Nanobody substitutions against a YlbF family regulator

The target was a YlbF family regulator from Eubacterium.

Target sequence: MSDTPMELARDIVNLIMESESYQRYKSALEQIISTPEQLEKLKEVISLQNEFGKKRLRGEDDFFLERHVSQNYYKLLLDEDMRDFFKYRKELADTFVSVYNTIADESFVKTLGITLS

Starting nanobody, numbered sequentially along the chain: QVQLVESGGGLVQAGGSLRLSCAVSGRTFSRLIIGWFRQAPGKEREFVATITPGGSFTLYADSVKGRFTISRDTAKNMVFLQMNSLKIEDTALYYCAVSEFLFGGGLISPDGVDYWGQGTQVTVSS

The predicted pose of the binder on its target:
């Protein structure tokens, strides 16, 4: 049995890494990496998404960048491995957020008597 | 949680027009990519159209391109599908669908959808 919070956290990570979502994410990424042209296209789209995301966080509307990001993103999604990559990356991200929120909610309720609603 | 309520379906003669509406409840409307799918009897749900949060990019299935127009009204949290020159094969249950713009799987297959509406029936008669 795990005796520390860190040991339990590692168990959670191991369980997530054994999931179908992780295996499919890894498989899709491996296929993309093995095709240099596709890997370069993926890097470009991620870079554009990051640039647009930063502008949105600052409250800036950049409709030309939004169009450019979207055109390139949807071009990638014509490929099944790209669809799988983005789908399973999102599922994993949602899982990690869910685990984090559960830990935070339980800690606040137990320690401070505060409901995070 | 996001709730989607479609309206505007009905019976229409071939060659006619309908306008579908989707009311999106939730304060995250501006972060959502929104689209329409449809399901004919005995078939899988298929992509129809999608629009980005800012409205700057739209995408259509080849079968509806030139006849259907997707639009959004951010002030009203509404998305619309204007369907012109309707054909018998457009008969289907039409679903509003949403996904997060930057991190979703895209709105070109059912697998990329985070939330579905209940659907509104469109029936095109000869």

All structures and outcomes here were computed, and none was measured in an experiment.

1. When Ser56His and Phe101Ser were put into the binder, predicted affinity rose. In CDR2, His56 kept the serine's backbone hydrogen bonds to target Glu66 and Arg67, while its longer side chain hydrogen-bonded to target Asp61. In CDR3, position 101 exchanged packing against target Phe52 and Glu66 for contact with Lys90. Binder Gly55 and Phe103 gained contacts, while Ile33 and Leu107 lost interactions with target Tyr74. Neither substitution could be credited alone, and both entered the baseline, the best design so far.

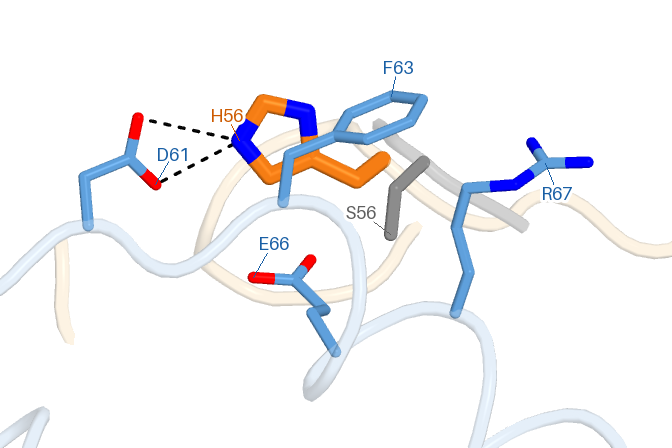
Ser56His with target Asp61, Phe63, Glu66 and Arg67, showing the old side chain in gray, the new in orange and target residues in blue. Dashes in these pictures mark polar contacts in a single prediction; the description keeps to bonds found in a majority of the models.

2. The His56Ser and Gly106Tyr variant seemed, in the prediction, to bind far less strongly than the baseline. No reliable bound arrangement emerged. Binder His56 had bonded to target Asp61, and the Gly106 backbone to target Tyr73 and Tyr74, so losing the histidine, crowding the tyrosines or both could have been responsible.

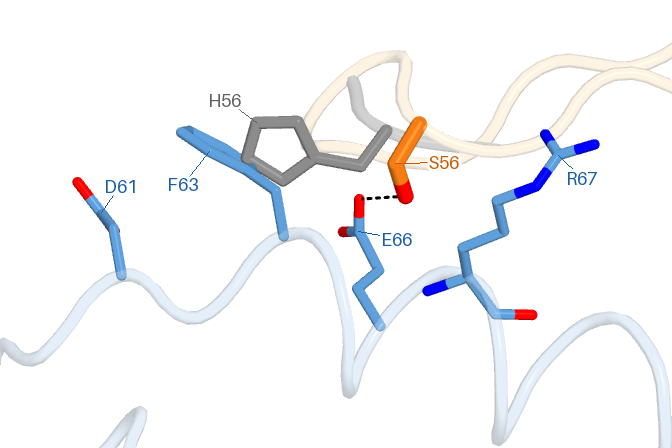
His56Ser with target Asp61, Phe63, Glu66 and Arg67.

3. Once Gly54Ser was made, the binder was expected to grip far more loosely than the baseline. Gly54 had hydrogen-bonded through its backbone to target Glu66, and the variant could not be placed with confidence. Glycine fits spaces and backbone angles that other residues cannot, which this CDR2 turn may have required.

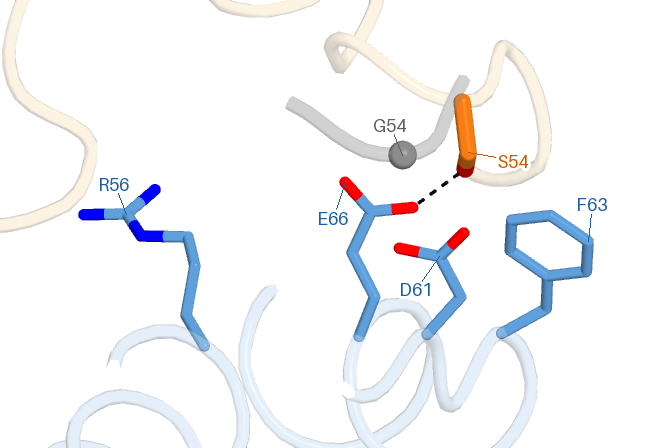
Gly54Ser with target Arg56, Asp61, Phe63 and Glu66.

4. With Gly54Asn, the modelled complex seemed far more loosely bound. Its geometry was too uncertain to show whether the bond to target Glu66 survived. Asparagine often replaces glycine in turns, so this result suggested that lack of room mattered here.

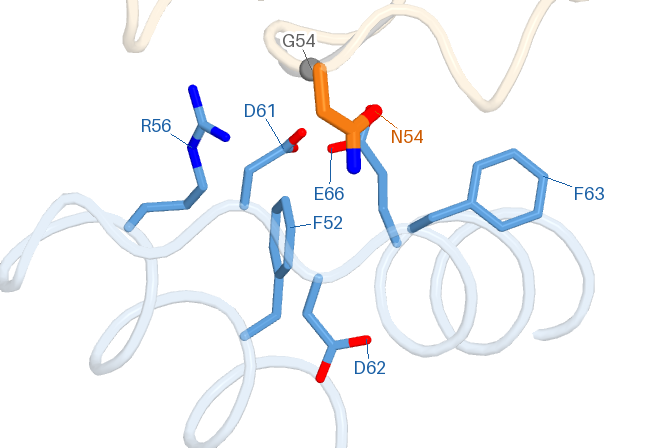
Gly54Asn laid onto the baseline pose, near target Phe52, Arg56, Asp61, Asp62, Phe63 and Glu66.

5. Gly106Asp left the binder's predicted hold looser than the baseline's. The glycine's backbone hydrogen bonds to target Tyr73 and Tyr74 gave way to packing against those rings and Leu77, and binder Phe103 lost its contacts with Tyr73. A carboxylate is costly to strip of water and probably suited this largely nonpolar patch poorly.

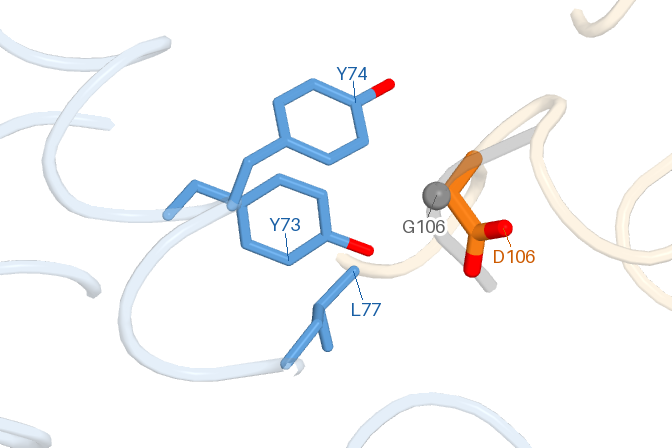
Gly106Asp with target Tyr73, Tyr74 and Leu77.

6. Checked in silico, Gly104Trp looked like a large downgrade. Binder Gly104 had only grazed target Tyr73, Phe86 and Lys90, and the tryptophan variant had no trustworthy placement. The indole probably could not fit where CDR3 lay against the target: light contact need not mean spare room.

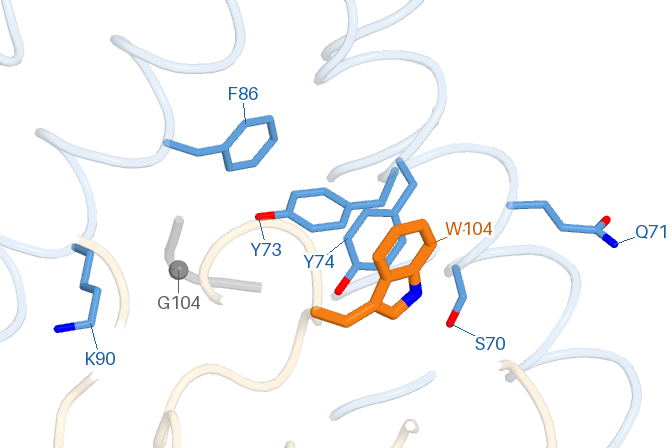
Gly104Trp laid onto the baseline pose, near target Ser70, Gln71, Tyr73, Tyr74, Phe86 and Lys90.

7. When Gly55Ser was put into the binder, predicted affinity fell sharply. Like its neighbour Gly54, Gly55 had offered a backbone hydrogen bond to target Glu66, and replacing it left the binding mode uncertain. The glycine pair plausibly let the turn wrap around that carboxylate.

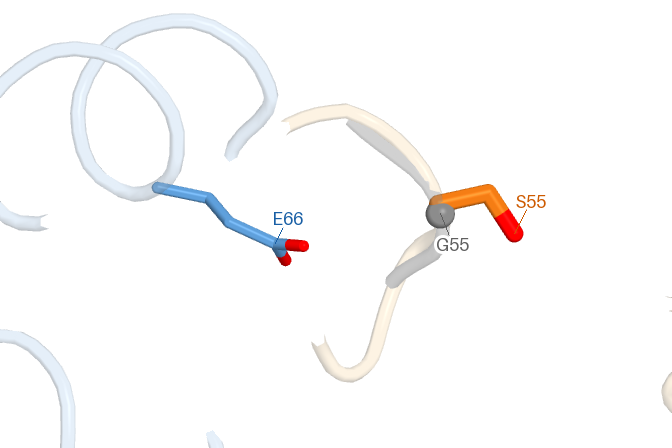
Gly55Ser laid onto the baseline pose, beside target Glu66.

8. The Gly105Ala variant seemed, by computation, to bind about as strongly as the baseline. Alanine rested against target Lys87, but the backbone hydrogen bonds from binder position 105 to target Tyr73 and from binder Gly106 to target Tyr74 disappeared. The gain and losses may have cancelled, and the glycine stayed.

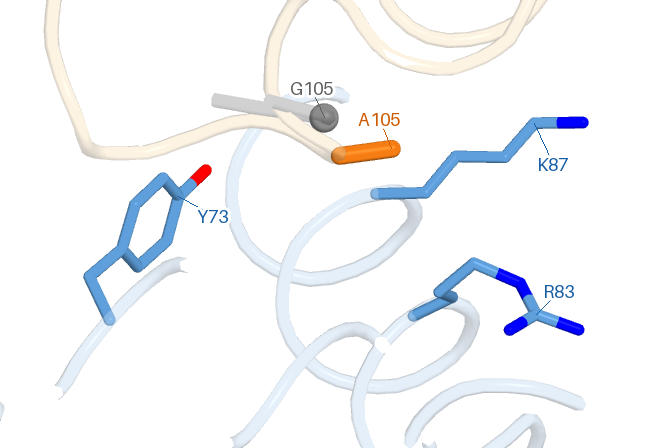
Gly105Ala with target Tyr73, Arg83 and Lys87.

9. Once Glu100Arg was made, the binder was predicted to grip more tightly than the baseline. Neither residue at this CDR3 position touched the target consistently, so contacts did not explain the gain. Reversing the charge might have altered loop shape or longer-range electrostatics. Arg100 was carried forward.

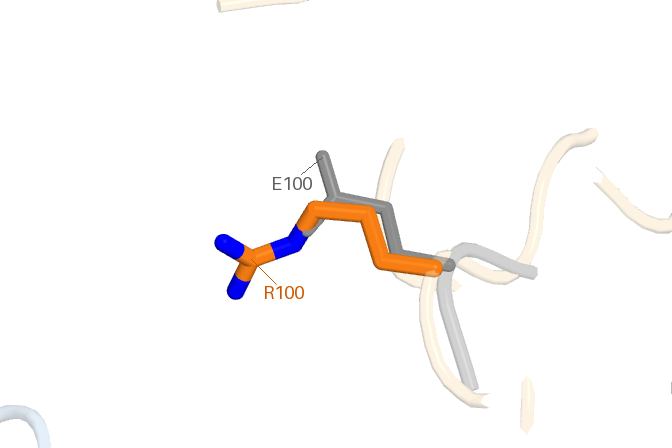
Glu100Arg, with no target residue close enough to be drawn.

10. With Phe57Thr, the modelled complex seemed much more loosely bound. The binder's phenyl ring had lain across target Ser70, Gln71 and Tyr74, and without it no dependable complex was found. A short, polar threonine presumably could not cover that stretch of helix.

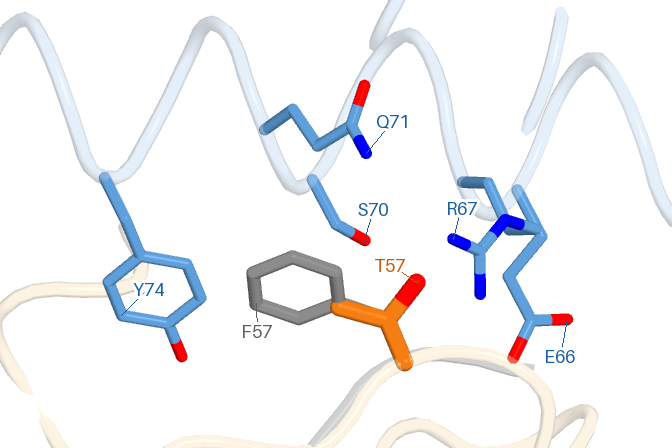
Phe57Thr laid onto the baseline pose, near target Glu66, Arg67, Ser70, Gln71 and Tyr74.

11. Leu102Phe left the binder's predicted hold about as it was. Both side chains leaned on target Phe52, suggesting that either hydrophobic group served and that an aromatic ring added little. The baseline kept leucine.

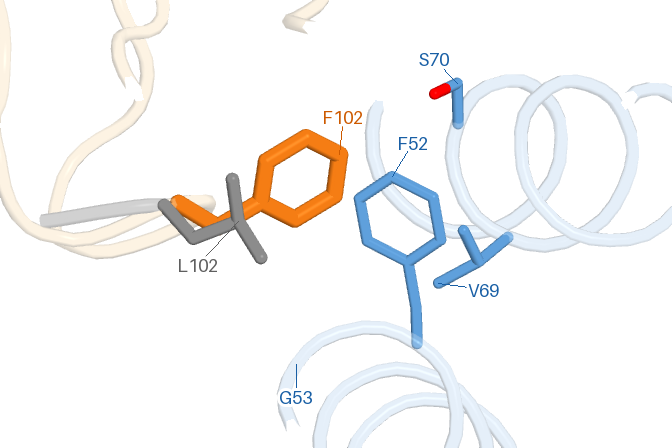
Leu102Phe with target Phe52, Gly53, Val69 and Ser70.

12. Checked in silico, His56Ser with Ser99Asn looked like a major downgrade. Binder Ser56 hydrogen-bonded to target Glu66 and Arg67 but lacked the histidine's contacts with Asp61 and Phe63. Binder Asn99 lost the serine's faint touch on target Lys90. Binder Ser30 and Arg31 also let go of target Arg56 and Leu57, and binder Thr52 stopped packing against Glu66. The result echoed design 2, although neither design isolated His56Ser.

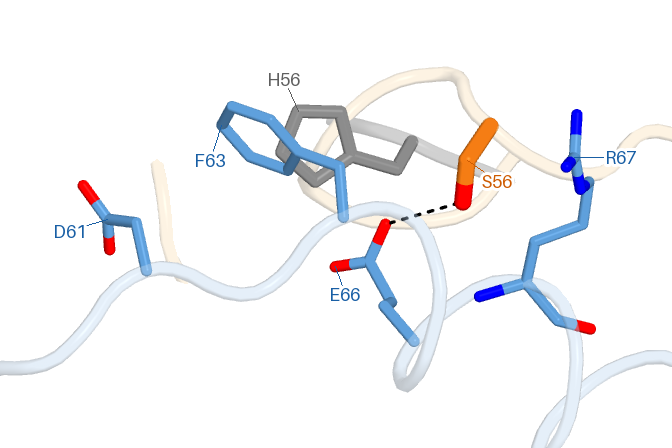
His56Ser beside target Asp61, Phe63, Glu66 and Arg67.

13. When Gly54Asp was put into the binder, computed affinity dropped steeply. No convincing pose remained in which to trace the backbone bond to target Glu66. Repulsion from that glutamate was possible, but neutral serine and asparagine had also fared very badly, making loss of glycine the simpler explanation.

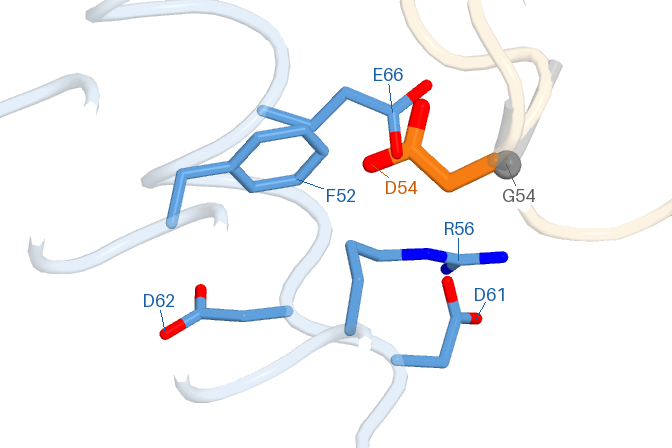
Gly54Asp laid onto the baseline pose, near target Phe52, Arg56, Asp61, Asp62 and Glu66.

14. The Pro53Asn variant seemed, as modelled, to bind far less strongly than the baseline. Both residues only brushed target Arg56 and Glu66, with asparagine also skimming Phe52. Elsewhere, binder Arg31, Leu102 and Gly106 lost interactions with target Leu57, Phe52 and Tyr74, respectively. Proline's rigid ring may have set the CDR2 turn and thereby helped seat the other loops.

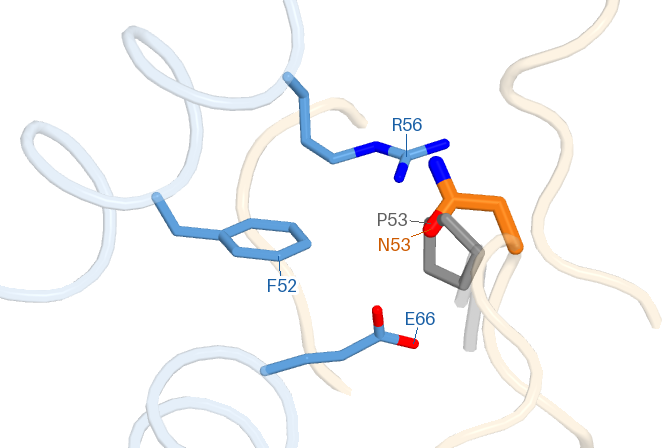
Pro53Asn with target Phe52, Arg56 and Glu66.

15. Once Ser99Asp was made, the binder was expected to grip more tightly than the baseline. Aspartate, like serine, made only marginal contact with target Lys90. Attraction between opposite charges was a reasonable inference, though no new salt bridge appeared. Asp99 joined the baseline.

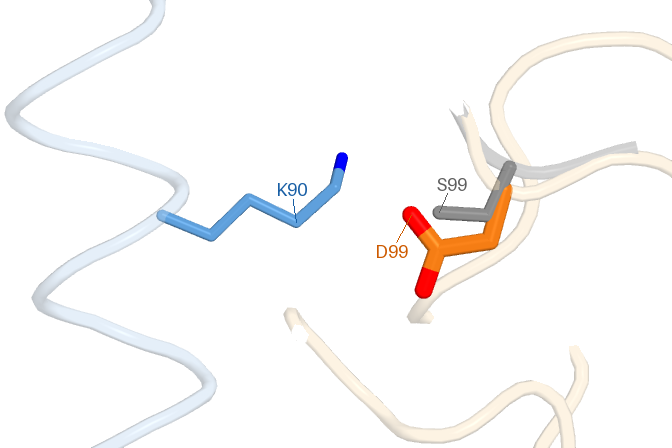
Ser99Asp with target Lys90.

16. With Thr50Lys, the predicted complex seemed far more loosely bound. Threonine had scarcely reached target Tyr74, whereas lysine packed against it and formed a hydrogen bond. However, binder Gly104 and Gly106 lost their backbone bonds to target Tyr73, and binder Ile108 left target Leu77. The new CDR2 contact apparently came at the expense of CDR3's fit.

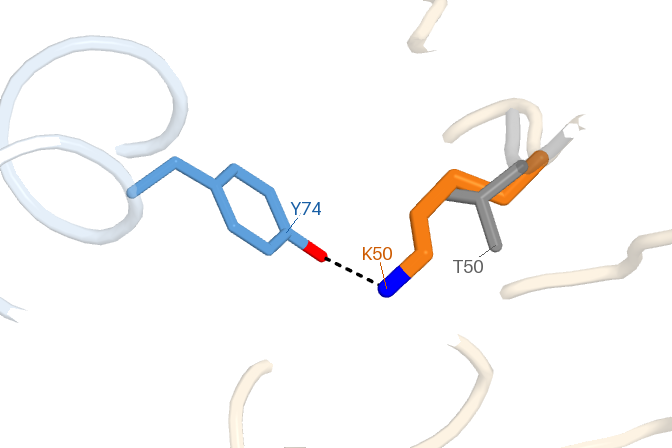
Thr50Lys with target Tyr74.

17. Gly105Phe left the binder's computed hold looser than the baseline's. In this baseline, Gly105 lay lightly against target Tyr73, Leu77 and Lys90. Phenylalanine made a backbone hydrogen bond to Tyr73 and packed against target Phe86 and Lys87, but binder Leu102 came away from target Phe52. Since alanine had been tolerated, the larger ring may have shifted the loop.

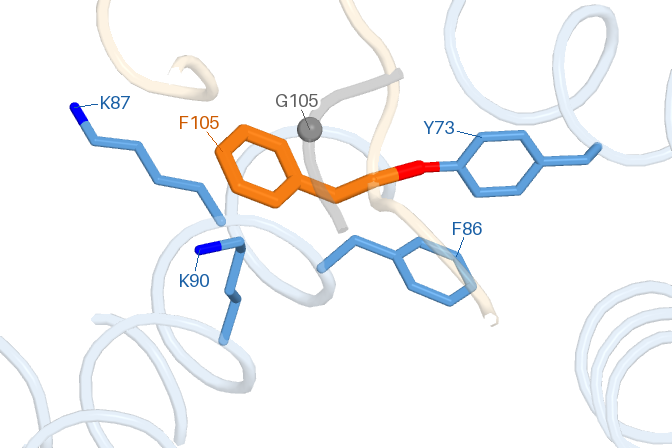
Gly105Phe with target Tyr73, Phe86, Lys87 and Lys90.

18. Checked in silico, Ile33Val looked like a wash. Either side chain at this CDR1 position hardly met target Tyr74, so trimming one carbon probably removed little of value. The substitution was not kept.

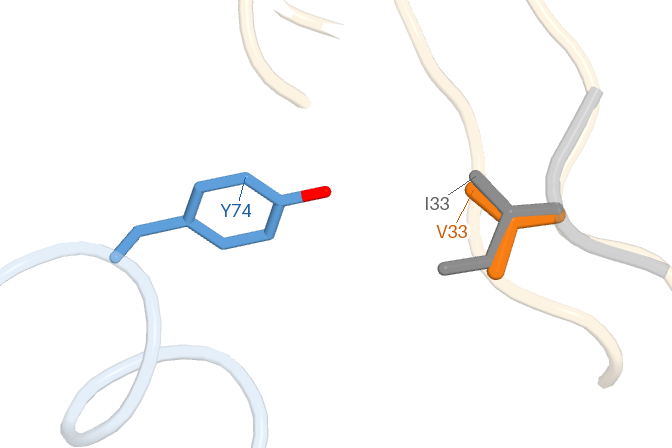
Ile33Val with target Tyr74.

The best design overall was design 15, carrying Ser56His, Ser99Asp, Glu100Arg and Phe101Ser. It was predicted to bind far better than the starting nanobody, with moderate confidence in the modelled interface.

Final sequence: QVQLVESGGGLVQAGGSLRLSCAVSGRTFSRLIIGWFRQAPGKEREFVATITPGGHFTLYADSVKGRFTISRDTAKNMVFLQMNSLKIEDTALYYCAVDRSLFGGGLISPDGVDYWGQGTQVTVSS

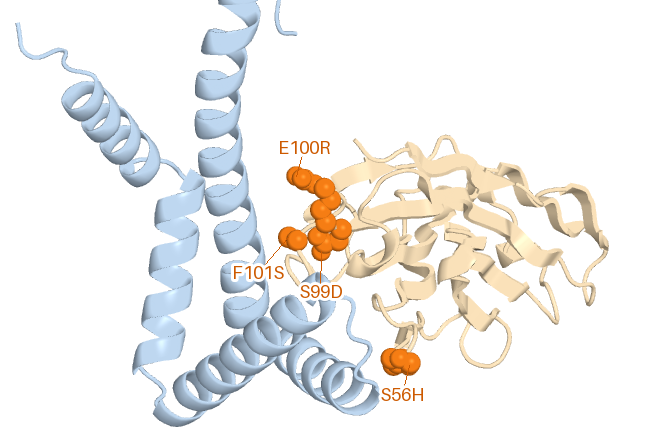
The whole final complex, with the target pale blue, the binder pale orange and the side chains that differ from the start as orange spheres.

In CDR2, the predictions favored a compact turn around target Glu66, with binder Thr52 hydrogen-bonding to it, proline at 53, and glycines at 54 and 55 presenting their backbones. They favored keeping the aromatic Phe57 across target Ser70, Gln71 and Tyr74. Histidine at 56, reaching target Asp61, was favored together with a small serine at 101, although their separate contributions remained unknown.

In CDR3, the predictions favored glycines at 104 and 106 against target Tyr73 and Tyr74, a small residue at 105, and either leucine or phenylalanine at 102 against target Phe52. Binder Phe103 and Ile108 supplied further hydrophobic packing, and Asp111 and Asp114 formed salt bridges with target Lys87 and Lys90, though none of these was varied. Aspartate was preferred at binder position 99 near Lys90, and arginine at 100 for reasons the contacts did not reveal.

The changes to avoid, by these predictions, were side chains at 54 or 55, loss of Pro53 or the Phe57 ring, bulk at 104 or 105, an acid at 106, and a long lysine at 50. Preserving the close fit of both loops generally counted for more than adding a local contact.